Residue replacements in an antibody Fv directed against a Bacillales helix-turn-helix protein

The target was a helix-turn-helix protein from Bacillales, or possibly one domain of it, with the sequence: MELVKRNWLAELRNDIGLTQEAVAKMAKIERSTYTKAENGYPVRVKTAKSIASVLGVNWTLFFDNNCDLKGQRDVVNHN

The starting binder was an antibody Fv with the sequences: VH: QVQLKESGPGLVAPSQSLSITCTVSGFSLTDYTVNWIRQPPGKGLEWLGMIIPKGKTKYNSALKSRLSITKDNSKSQVFLKMNSLQTDDTARYYCARSDVSSPTGLAFDYWGQGTLVTVSA VL: DIQMTQTTSSLSASLGDRVTISCRASHDAFNTVNWYQQKPDGTLKLLIYYADNLFSGVPSRFSGSGSGTDYSLTISNLEQEDVATYFCQQFFNGVFTFGGGTKLEIK

Folding the sequences together gives this model.
């Protein structure tokens, strides 16, 4: 099965100016684990939650590439 | 030693524009994010926006239409511009940095002393 | 929009006391909560980043804790220099949001 990169994840990180190493360290995961997440490898829910908290987004984005399929899942407090 | 210092006009009339300069030393703007925060007298802190090392900006959505953040890396200066001032824009304005390559990440690790801006007729 | 609530706006304590300041996020903050100290002259310093990490140079009597929606800053062995206002902060979806602050006074 060919991996599909999570370009949306790289864009989120770049938009706030964080390096892959910084995200990995803040999420308390290995740099290689984070790099695999950007490259489309499967991500455990615990790891997804840790990365999402660093980036300030909903962790469910790792498992659902569509827009809001259920309103509550993508509810984000915007200013 | 890391330092940030805000320099602003002090007093500004309503409907005019505010320009504040954050001058930094001890670090390079090519490596660090700078944030702007304000605090009205007797009130809490409000994040205004940021400029990341590569120059992309993000703004508080409630104020986005009035804000512009730019920088000059070679002069170690970050600029805040806010249009259409009203009296409730009276506040102490701060700049603060984030070390985006370290575990402190998006936290504001060093702050300027702040500069008071009063908007009054 | 993220809301950060510090329900205690002011707090009085004695020198040497153990003080806990609370902060509640409107949704799971996933430990993205930072704590800042603002001295009476307006100067601001980072104390705690990402819920429980002590920033370099901050006295070890400061500690952070919490998870989910509930976070706390604890000051053990309260000192006169700890007279300040304490703010929690969260980053979510491109926005930084501060709590309303808790003013700490020595009685």
């Amino acid at each position: 099965m060919e991996l599909v990169k999570r370009n949306w994840l790289a864009e989120l990180r770049n938009d706030i100016g964080l390096t892959q190493e910084a995200v990995a360290k803040m999420a308390k995961i290995e740099r290689s684990t984070y790099t695999k997440a950007e490259n489309g490898y499967p991500v455990r829910v615990k790891t997804a939650k840790s990365i999402a908290s660093v980036l300030g987004v909903n962790w469910t984005l790792f498992f659902d590439n569509n827009c809001d399929l259920k309103g509550q899942r993508d509810v984000v407090n915007h200013n | 030693q890391v330092q940030l210092k805000e320099s602003g006009p002090g007093l500004v009339a309503p409907s005019q524009s505010l320009s504040i300069t954050c001058t930094v030393s001890g670090f390079s703007l090519t490596d660090y994010t700078v944030n702007w925060i304000r605090q009205p007298p007797g009130k809490g802190l409000e994040w205004l926006g940021m400029i990341i090392p590569k120059g992309k900006t993000k703004y508080n959505s409630a104020l986005k239409s009035r804000l512009s953040i730019t920088k000059d890396n070679s002069k170690s200066q970050v600029f805040l511009k806010m249009n259409s001032l009203q009296t409730d824009d009276t506040a102490r304005y701060y700049c603060a940095r984030s070390d985006v390559s370290s575990p402190t990440g998006l936290a504001f690790d060093y702050w300027g002393q702040g500069t008071l801006v009063t908007v009054s007729a | 929009d993220i809301q950060m609530t510090q329900t205690t706006s002011s707090l009085s304590a004695s020198l040497g006391d153990r003080v806990t300041i609370s902060c509640r996020a409107s949704h799971d903050a996933f430990n993205t909560v930072n704590w800042y100290q603002q001295k009476p002259d307006g100067t601001l310093k980072l104390l705690i980043y990402y819920a429980d990490n002590l920033f370099s140079g901050v006295p070890s009597r400061f500690s952070g804790s919490g998870s989910g929606t509930d976070y706390s800053l604890t000051i053990s062995n309260l000192e006169q220099e700890d007279v300040a206002t304490y703010f929690c902060q969260q980053f979510f979806n491109g926005v930084f949001t501060f709590g309303g602050g808790t003013k700490l006074e020595i009685k």

Residues were numbered sequentially along each chain rather than by an antibody convention. All structures and changes in binding were computed, and none was measured in the laboratory.

The site comprised two stretches of helix and loop on the target, Asn14 to Met26 and Ser50 to Asn58. It offered the hydrophobic side chains of Ile16, Leu18, Val54 and Leu55, the charge of Asp15, and loop backbone around Gly17 and Gly56. In the starting model, the heavy chain covered the first stretch and the light chain lay mainly over the second. Each candidate was made from, and compared with, the best design up to that point, termed the current lead.

1. Once heavy-chain V100D and light-chain T32I were made, the predicted interaction with the target was severely undermined. Val100 in CDR-H3 had rested against target Gly17 and Leu18, and Thr32 in CDR-L1 against target Ser53. The candidate could not be placed reliably, so its contacts were unknown. A carboxylate beside leucine was plausibly unfavorable, but the effects of the two replacements could not be separated.

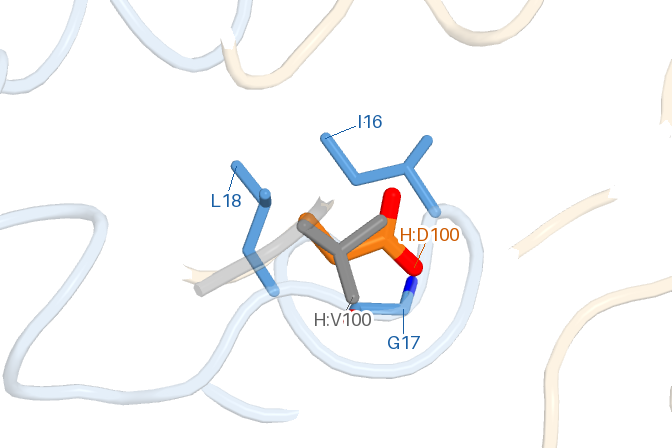
Heavy-chain V100D near target Ile16, Gly17 and Leu18, with the old side chain in gray, the new one in orange and target residues in blue. Here and below, any dashes link polar atoms that lie close in one sampled model; the text follows the consensus of the predictions, so the two can differ.

2. The heavy-chain L106W variant's predicted affinity was lower than that of the current lead. Leu106 in CDR-H3 had lain against target Ile16 and Leu18, whereas tryptophan gave no dependable model of the complex. The indole may have been too bulky for this aliphatic patch.

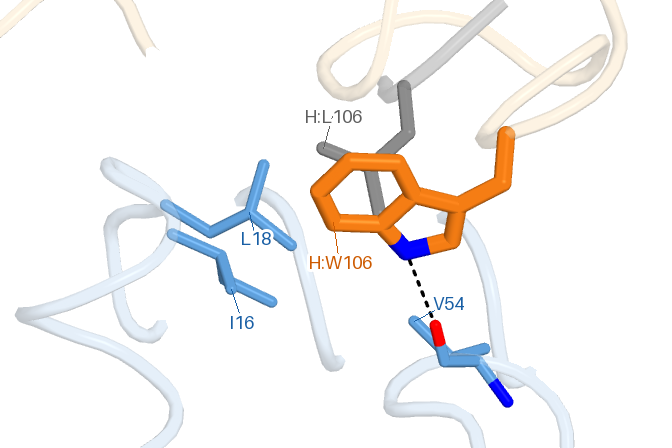
Heavy-chain L106W with target Ile16, Leu18 and Val54.

3. The light-chain F30G variant was predicted to engage the target more strongly than the current lead did. Phe30 in CDR-L1 had leaned on target Ser53 and hydrogen-bonded to it through its own backbone, while glycine only grazed that residue. These contacts did not explain the gain, although glycine may have let the loop settle more comfortably. The replacement was carried forward.

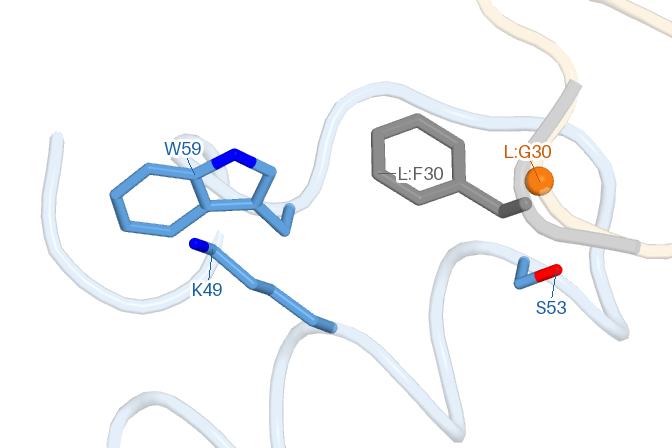
Light-chain F30G with target Lys49, Ser53 and Trp59.

4. With heavy-chain V100P in place, the modelled interaction was strengthened. Valine had contacted target Gly17 and Leu18; proline kept the Leu18 contact and added a backbone-to-backbone hydrogen bond with target Thr19. Heavy-chain Leu106 also shifted from target Ile16 to Val54. The proline ring may have held CDR-H3 in a shape suited to the target loop. This candidate became the current lead.

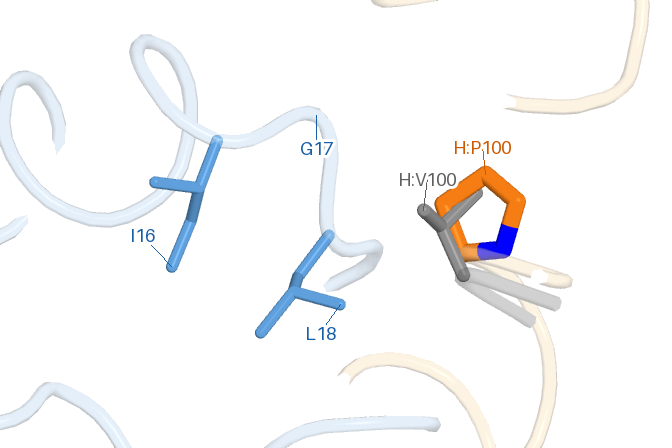
Heavy-chain V100P with target Ile16, Gly17 and Leu18.

5. For the variant carrying light-chain A29N and F91P, computed affinity fell far below that of the current lead. Asn29 formed hydrogen bonds with target Ser53, which alanine had scarcely reached. In CDR-L3, however, Pro91 retained none of phenylalanine's contacts with target Ile16, Leu55 and Gly56, and light-chain Thr32 left target Ser53. Losing a ring that bridged both stretches of the site was a plausible cause, though neither replacement was tested alone.

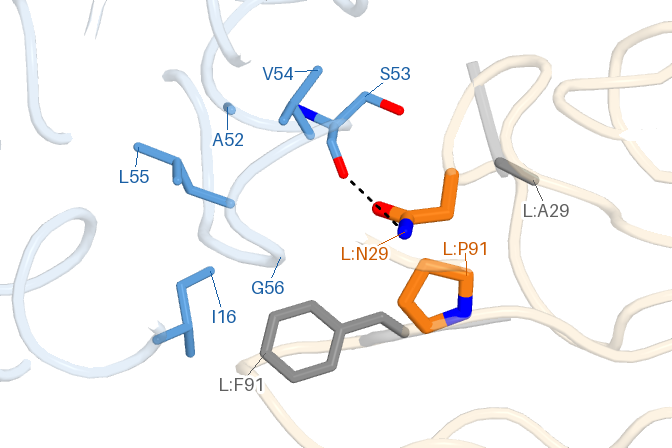
Light-chain F91P and A29N with target Ile16 and Ala52 to Gly56.

6. The variant combining heavy-chain P100A and light-chain A29P was expected to bind much less strongly than the current lead. Ala100 lay against target Gly17 and Leu18 without the Thr19 hydrogen bond, and Pro29, like alanine before it, only brushed the target. Heavy-chain Leu106 returned from target Val54 to Ile16, while heavy-chain Pro103 and light-chain Thr32 lost target Lys25 and Ser53, respectively. A looser CDR-H3, a constrained CDR-L1 or both could have been responsible.

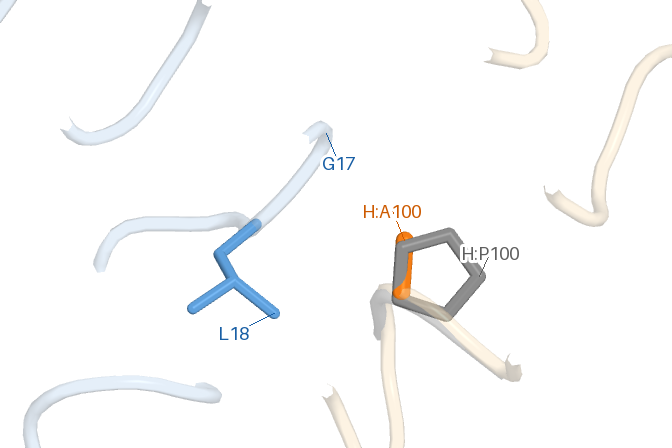
Heavy-chain P100A with target Gly17 and Leu18.

7. After heavy-chain I52V and light-chain N93L were introduced, the predicted interaction was weakened. Val52 in CDR-H2 still met target Ile16 and Gly17, and Leu93 in CDR-L3 kept the backbone hydrogen bond with target Gly56. Only the contact between light-chain Thr32 and target Ser53 disappeared, leaving the decline largely unexplained.

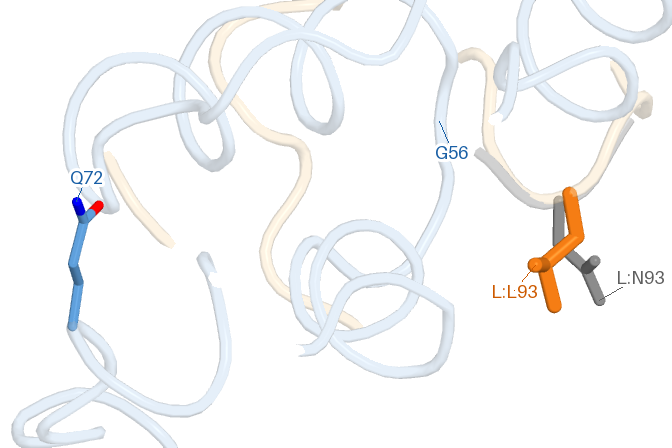
Light-chain N93L with target Gly56 and Gln72.

8. The heavy-chain K58D variant's modelled affinity seemed about the same as that of the current lead. Lys58 in CDR-H2 had only skimmed target Asp15, and aspartate made no persistent contact. The position was probably too peripheral for charge reversal to matter, and lysine was retained.

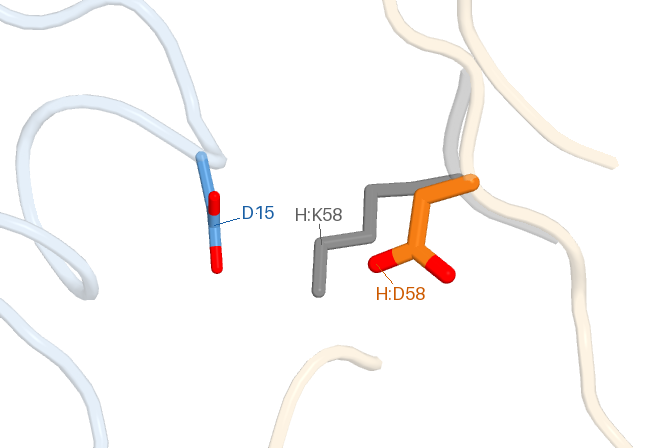
Heavy-chain K58D with target Asp15.

9. The variant with heavy-chain K54S and P103A was predicted to engage the target about as strongly as the current lead did. Neither lysine nor serine at position 54 of CDR-H2 held a contact. In CDR-H3, Pro103 had rested on target Lys25, whereas alanine just reached Lys25 and Met26. That packing appeared dispensable, but the pair was not adopted.

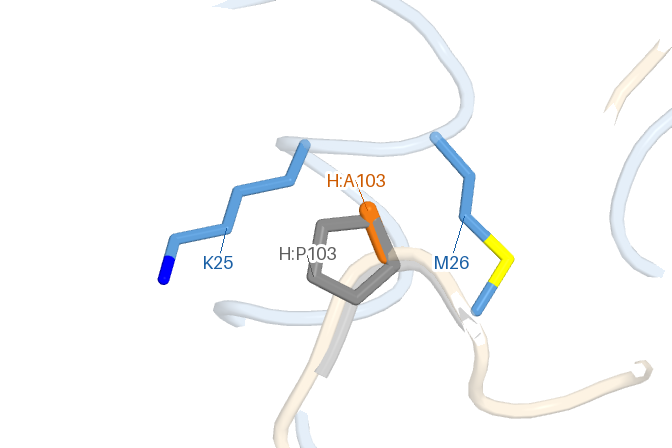
Heavy-chain P103A with target Lys25 and Met26.

10. Once light-chain F91K was made, the computed interaction was undermined. Lysine still reached target Ile16 but lost phenylalanine's contacts with Leu55 and Gly56. Heavy-chain Leu106 also parted from target Leu18, and light-chain Thr32 from target Ser53. A flexible, charged side chain was presumably a poor substitute for a broad ring on this nonpolar surface.

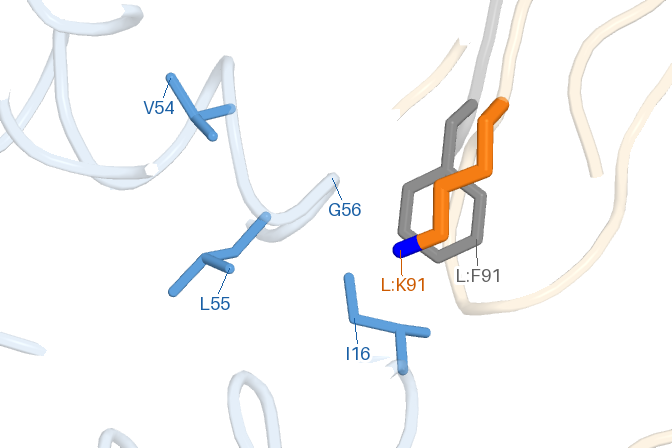
Light-chain F91K with target Ile16, Val54, Leu55 and Gly56.

11. The heavy-chain P100F variant's predicted affinity was far lower than that of the current lead. Phenylalanine covered target Gly17 and Leu18, but the Thr19 hydrogen bond was lost and heavy-chain Leu106 moved from target Val54 to Ile16. The same pattern had accompanied valine and alanine, suggesting that hydrophobic contact could not replace proline's influence on the backbone.

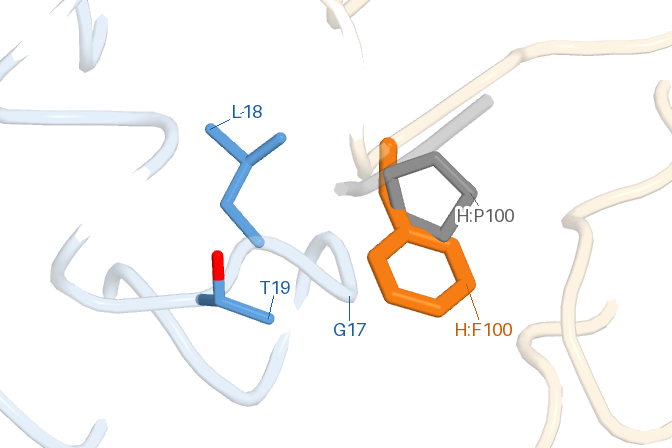
Heavy-chain P100F with target Gly17, Leu18 and Thr19.

12. The variant bearing light-chain A29Y and F92S was modelled as binding less strongly than the current lead. Tyr29 gained packing against target Gly56 and Val57, while Ser92 in CDR-L3 kept only a trace of phenylalanine's contact with Gly56. Target Ser53 gained a hydrogen bond from the backbone of light-chain Asn31 but lost light-chain Thr32. The added ring may not have compensated for the one removed, although the two effects were not isolated.

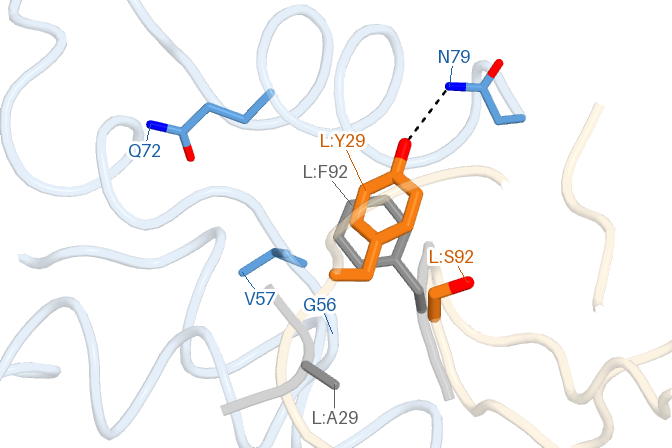
Light-chain F92S and A29Y with target Gly56, Val57, Gln72 and Asn79.

13. With light-chain N93Q in place, the predicted interaction remained much as in the current lead. Glutamine made the same backbone-to-backbone hydrogen bond with target Gly56 as asparagine and leucine had, consistent with a contact that needed no particular side chain. Asparagine was retained.

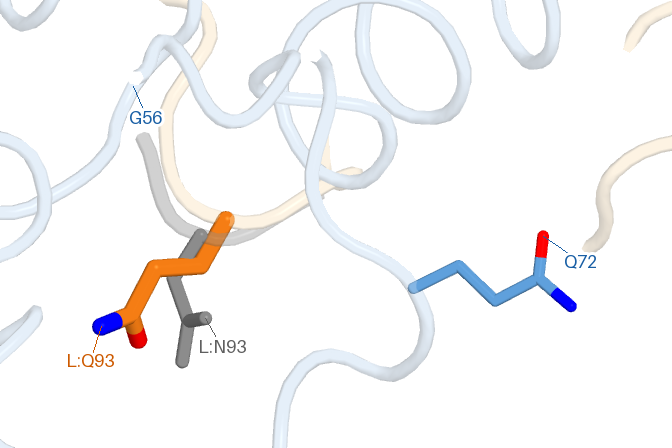
Light-chain N93Q with target Gly56 and Gln72.

14. For the variant combining heavy-chain P103A and light-chain T32N, computed affinity was higher than that of the current lead. Thr32 had rested against target Ser53, whereas Asn32 hydrogen-bonded to the backbone of target Val54, a role well suited to an amide. Ala103 gave up close packing with target Lys25, and heavy-chain Leu106 switched from target Val54 to Ile16. Because P103A had belonged to a neutral pair in candidate 9, T32N seemed the likelier contributor, although it was never tested alone. Both replacements were carried forward.

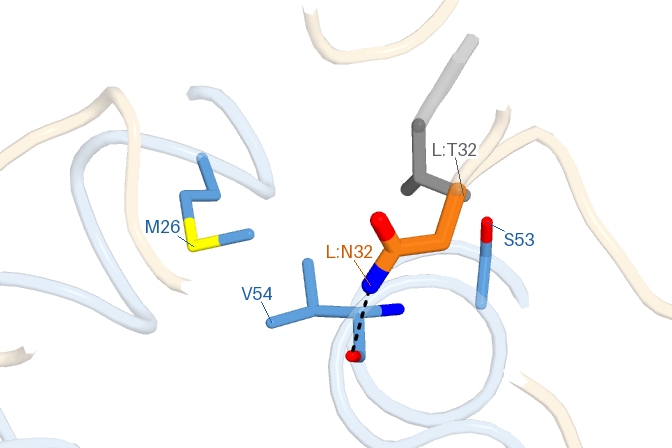
Light-chain T32N with target Met26, Ser53 and Val54.

15. The light-chain F92Y variant was expected to engage the target about as strongly as the current lead did. Tyrosine lay across target Gly56 and Val57 as phenylalanine had, and its hydroxyl apparently added little. The current lead was unchanged.

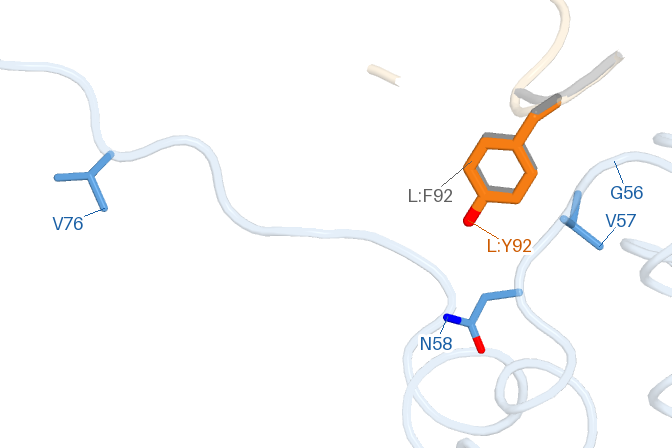
Light-chain F92Y with target Gly56, Val57, Asn58 and Val76.

16. After light-chain F92W was introduced, the modelled interaction stayed near that of the current lead. Tryptophan kept the contacts with target Gly56 and Val57 and extended to Asn58. This loop surface seemed to accept any of the three aromatic side chains without rewarding extra size, and phenylalanine was kept.

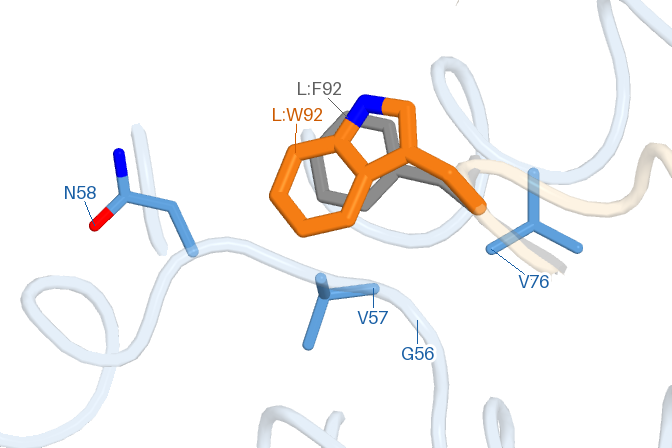
Light-chain F92W with target Gly56, Val57, Asn58 and Val76.

17. The heavy-chain P100I variant's predicted affinity was lower than that of the current lead. Isoleucine preserved both the packing against target Leu18 and the hydrogen bond with Thr19, and it added Gly17. The contacts therefore did not account for the loss, which suggested that proline contributed something beyond that bond, perhaps rigidity.

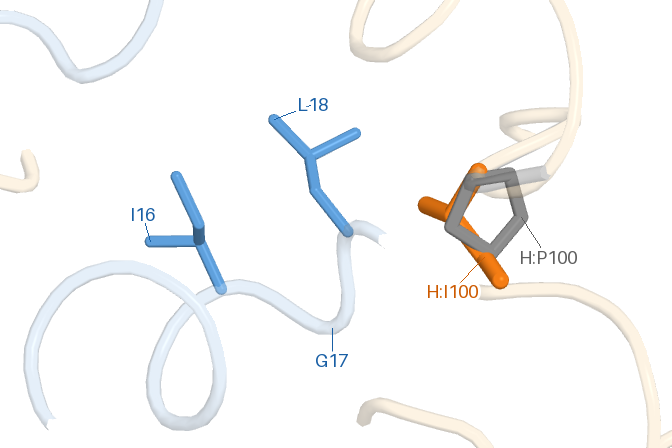
Heavy-chain P100I with target Ile16, Gly17 and Leu18.

18. The variant with heavy-chain P100M and L106V was predicted to engage the target far less strongly than the current lead did. Met100 kept the hydrogen bond with target Thr19 and spread over Ile16, Gly17 and Leu18. The shorter Val106 held target Leu18 but lost Ile16, a contact that heavy-chain Met50 and Ile52 also lost. Disturbed packing around target Ile16 was a plausible cause, but it could not be assigned to either replacement.

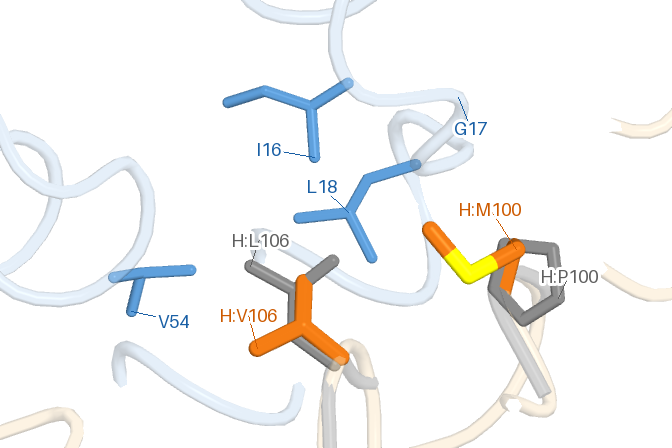
Heavy-chain P100M and L106V with target Ile16, Gly17, Leu18 and Val54.

The best design overall was candidate 14, which carried heavy-chain V100P and P103A together with light-chain F30G and T32N. Its predicted binding was far stronger than that of the starting Fv, and its interface was modelled with confidence.

Its sequences were: VH: QVQLKESGPGLVAPSQSLSITCTVSGFSLTDYTVNWIRQPPGKGLEWLGMIIPKGKTKYNSALKSRLSITKDNSKSQVFLKMNSLQTDDTARYYCARSDPSSATGLAFDYWGQGTLVTVSA VL: DIQMTQTTSSLSASLGDRVTISCRASHDAGNNVNWYQQKPDGTLKLLIYYADNLFSGVPSRFSGSGSGTDYSLTISNLEQEDVATYFCQQFFNGVFTFGGGTKLEIK

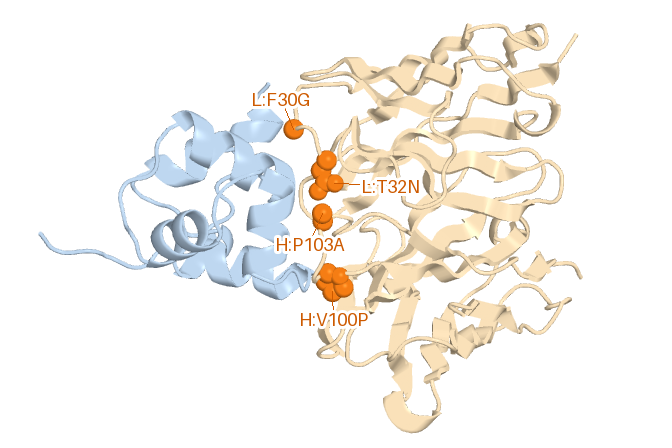
The whole final complex, with the target in pale blue, the binder in pale orange and the side chains that differ from the start as orange spheres.

Taken together, the predictions favored a binder that surrounded target Ile16 and Leu18 with closely fitting nonpolar side chains. Heavy-chain Met50, Ile52 and Leu106 filled this role, along with light-chain Phe91, whose ring also reached target Leu55 and Gly56. At heavy-chain position 100, designs with proline fared better than those with any alternative tried, and its backbone paired with target Thr19. Around this core, heavy-chain Lys56 formed a salt bridge with target Asp15, and light-chain Tyr50 contacted target Met26, Ser53 and Val54, although neither binder position was varied.

Elsewhere in the light chain, the predictions favored glycine over phenylalanine at position 30 and, less certainly, an amide at position 32 that could reach the backbone of target Val54. Phenylalanine, tyrosine and tryptophan served about equally at position 92, as did asparagine and glutamine at position 93, and heavy-chain positions 54, 58 and 103 appeared tolerant. The predictions argued against replacing heavy-chain Pro100, enlarging heavy-chain Leu106 to tryptophan or putting lysine at light-chain position 91. On the weaker evidence of paired replacements, they also disfavored shortening heavy-chain Leu106 and removing the ring at light-chain position 92.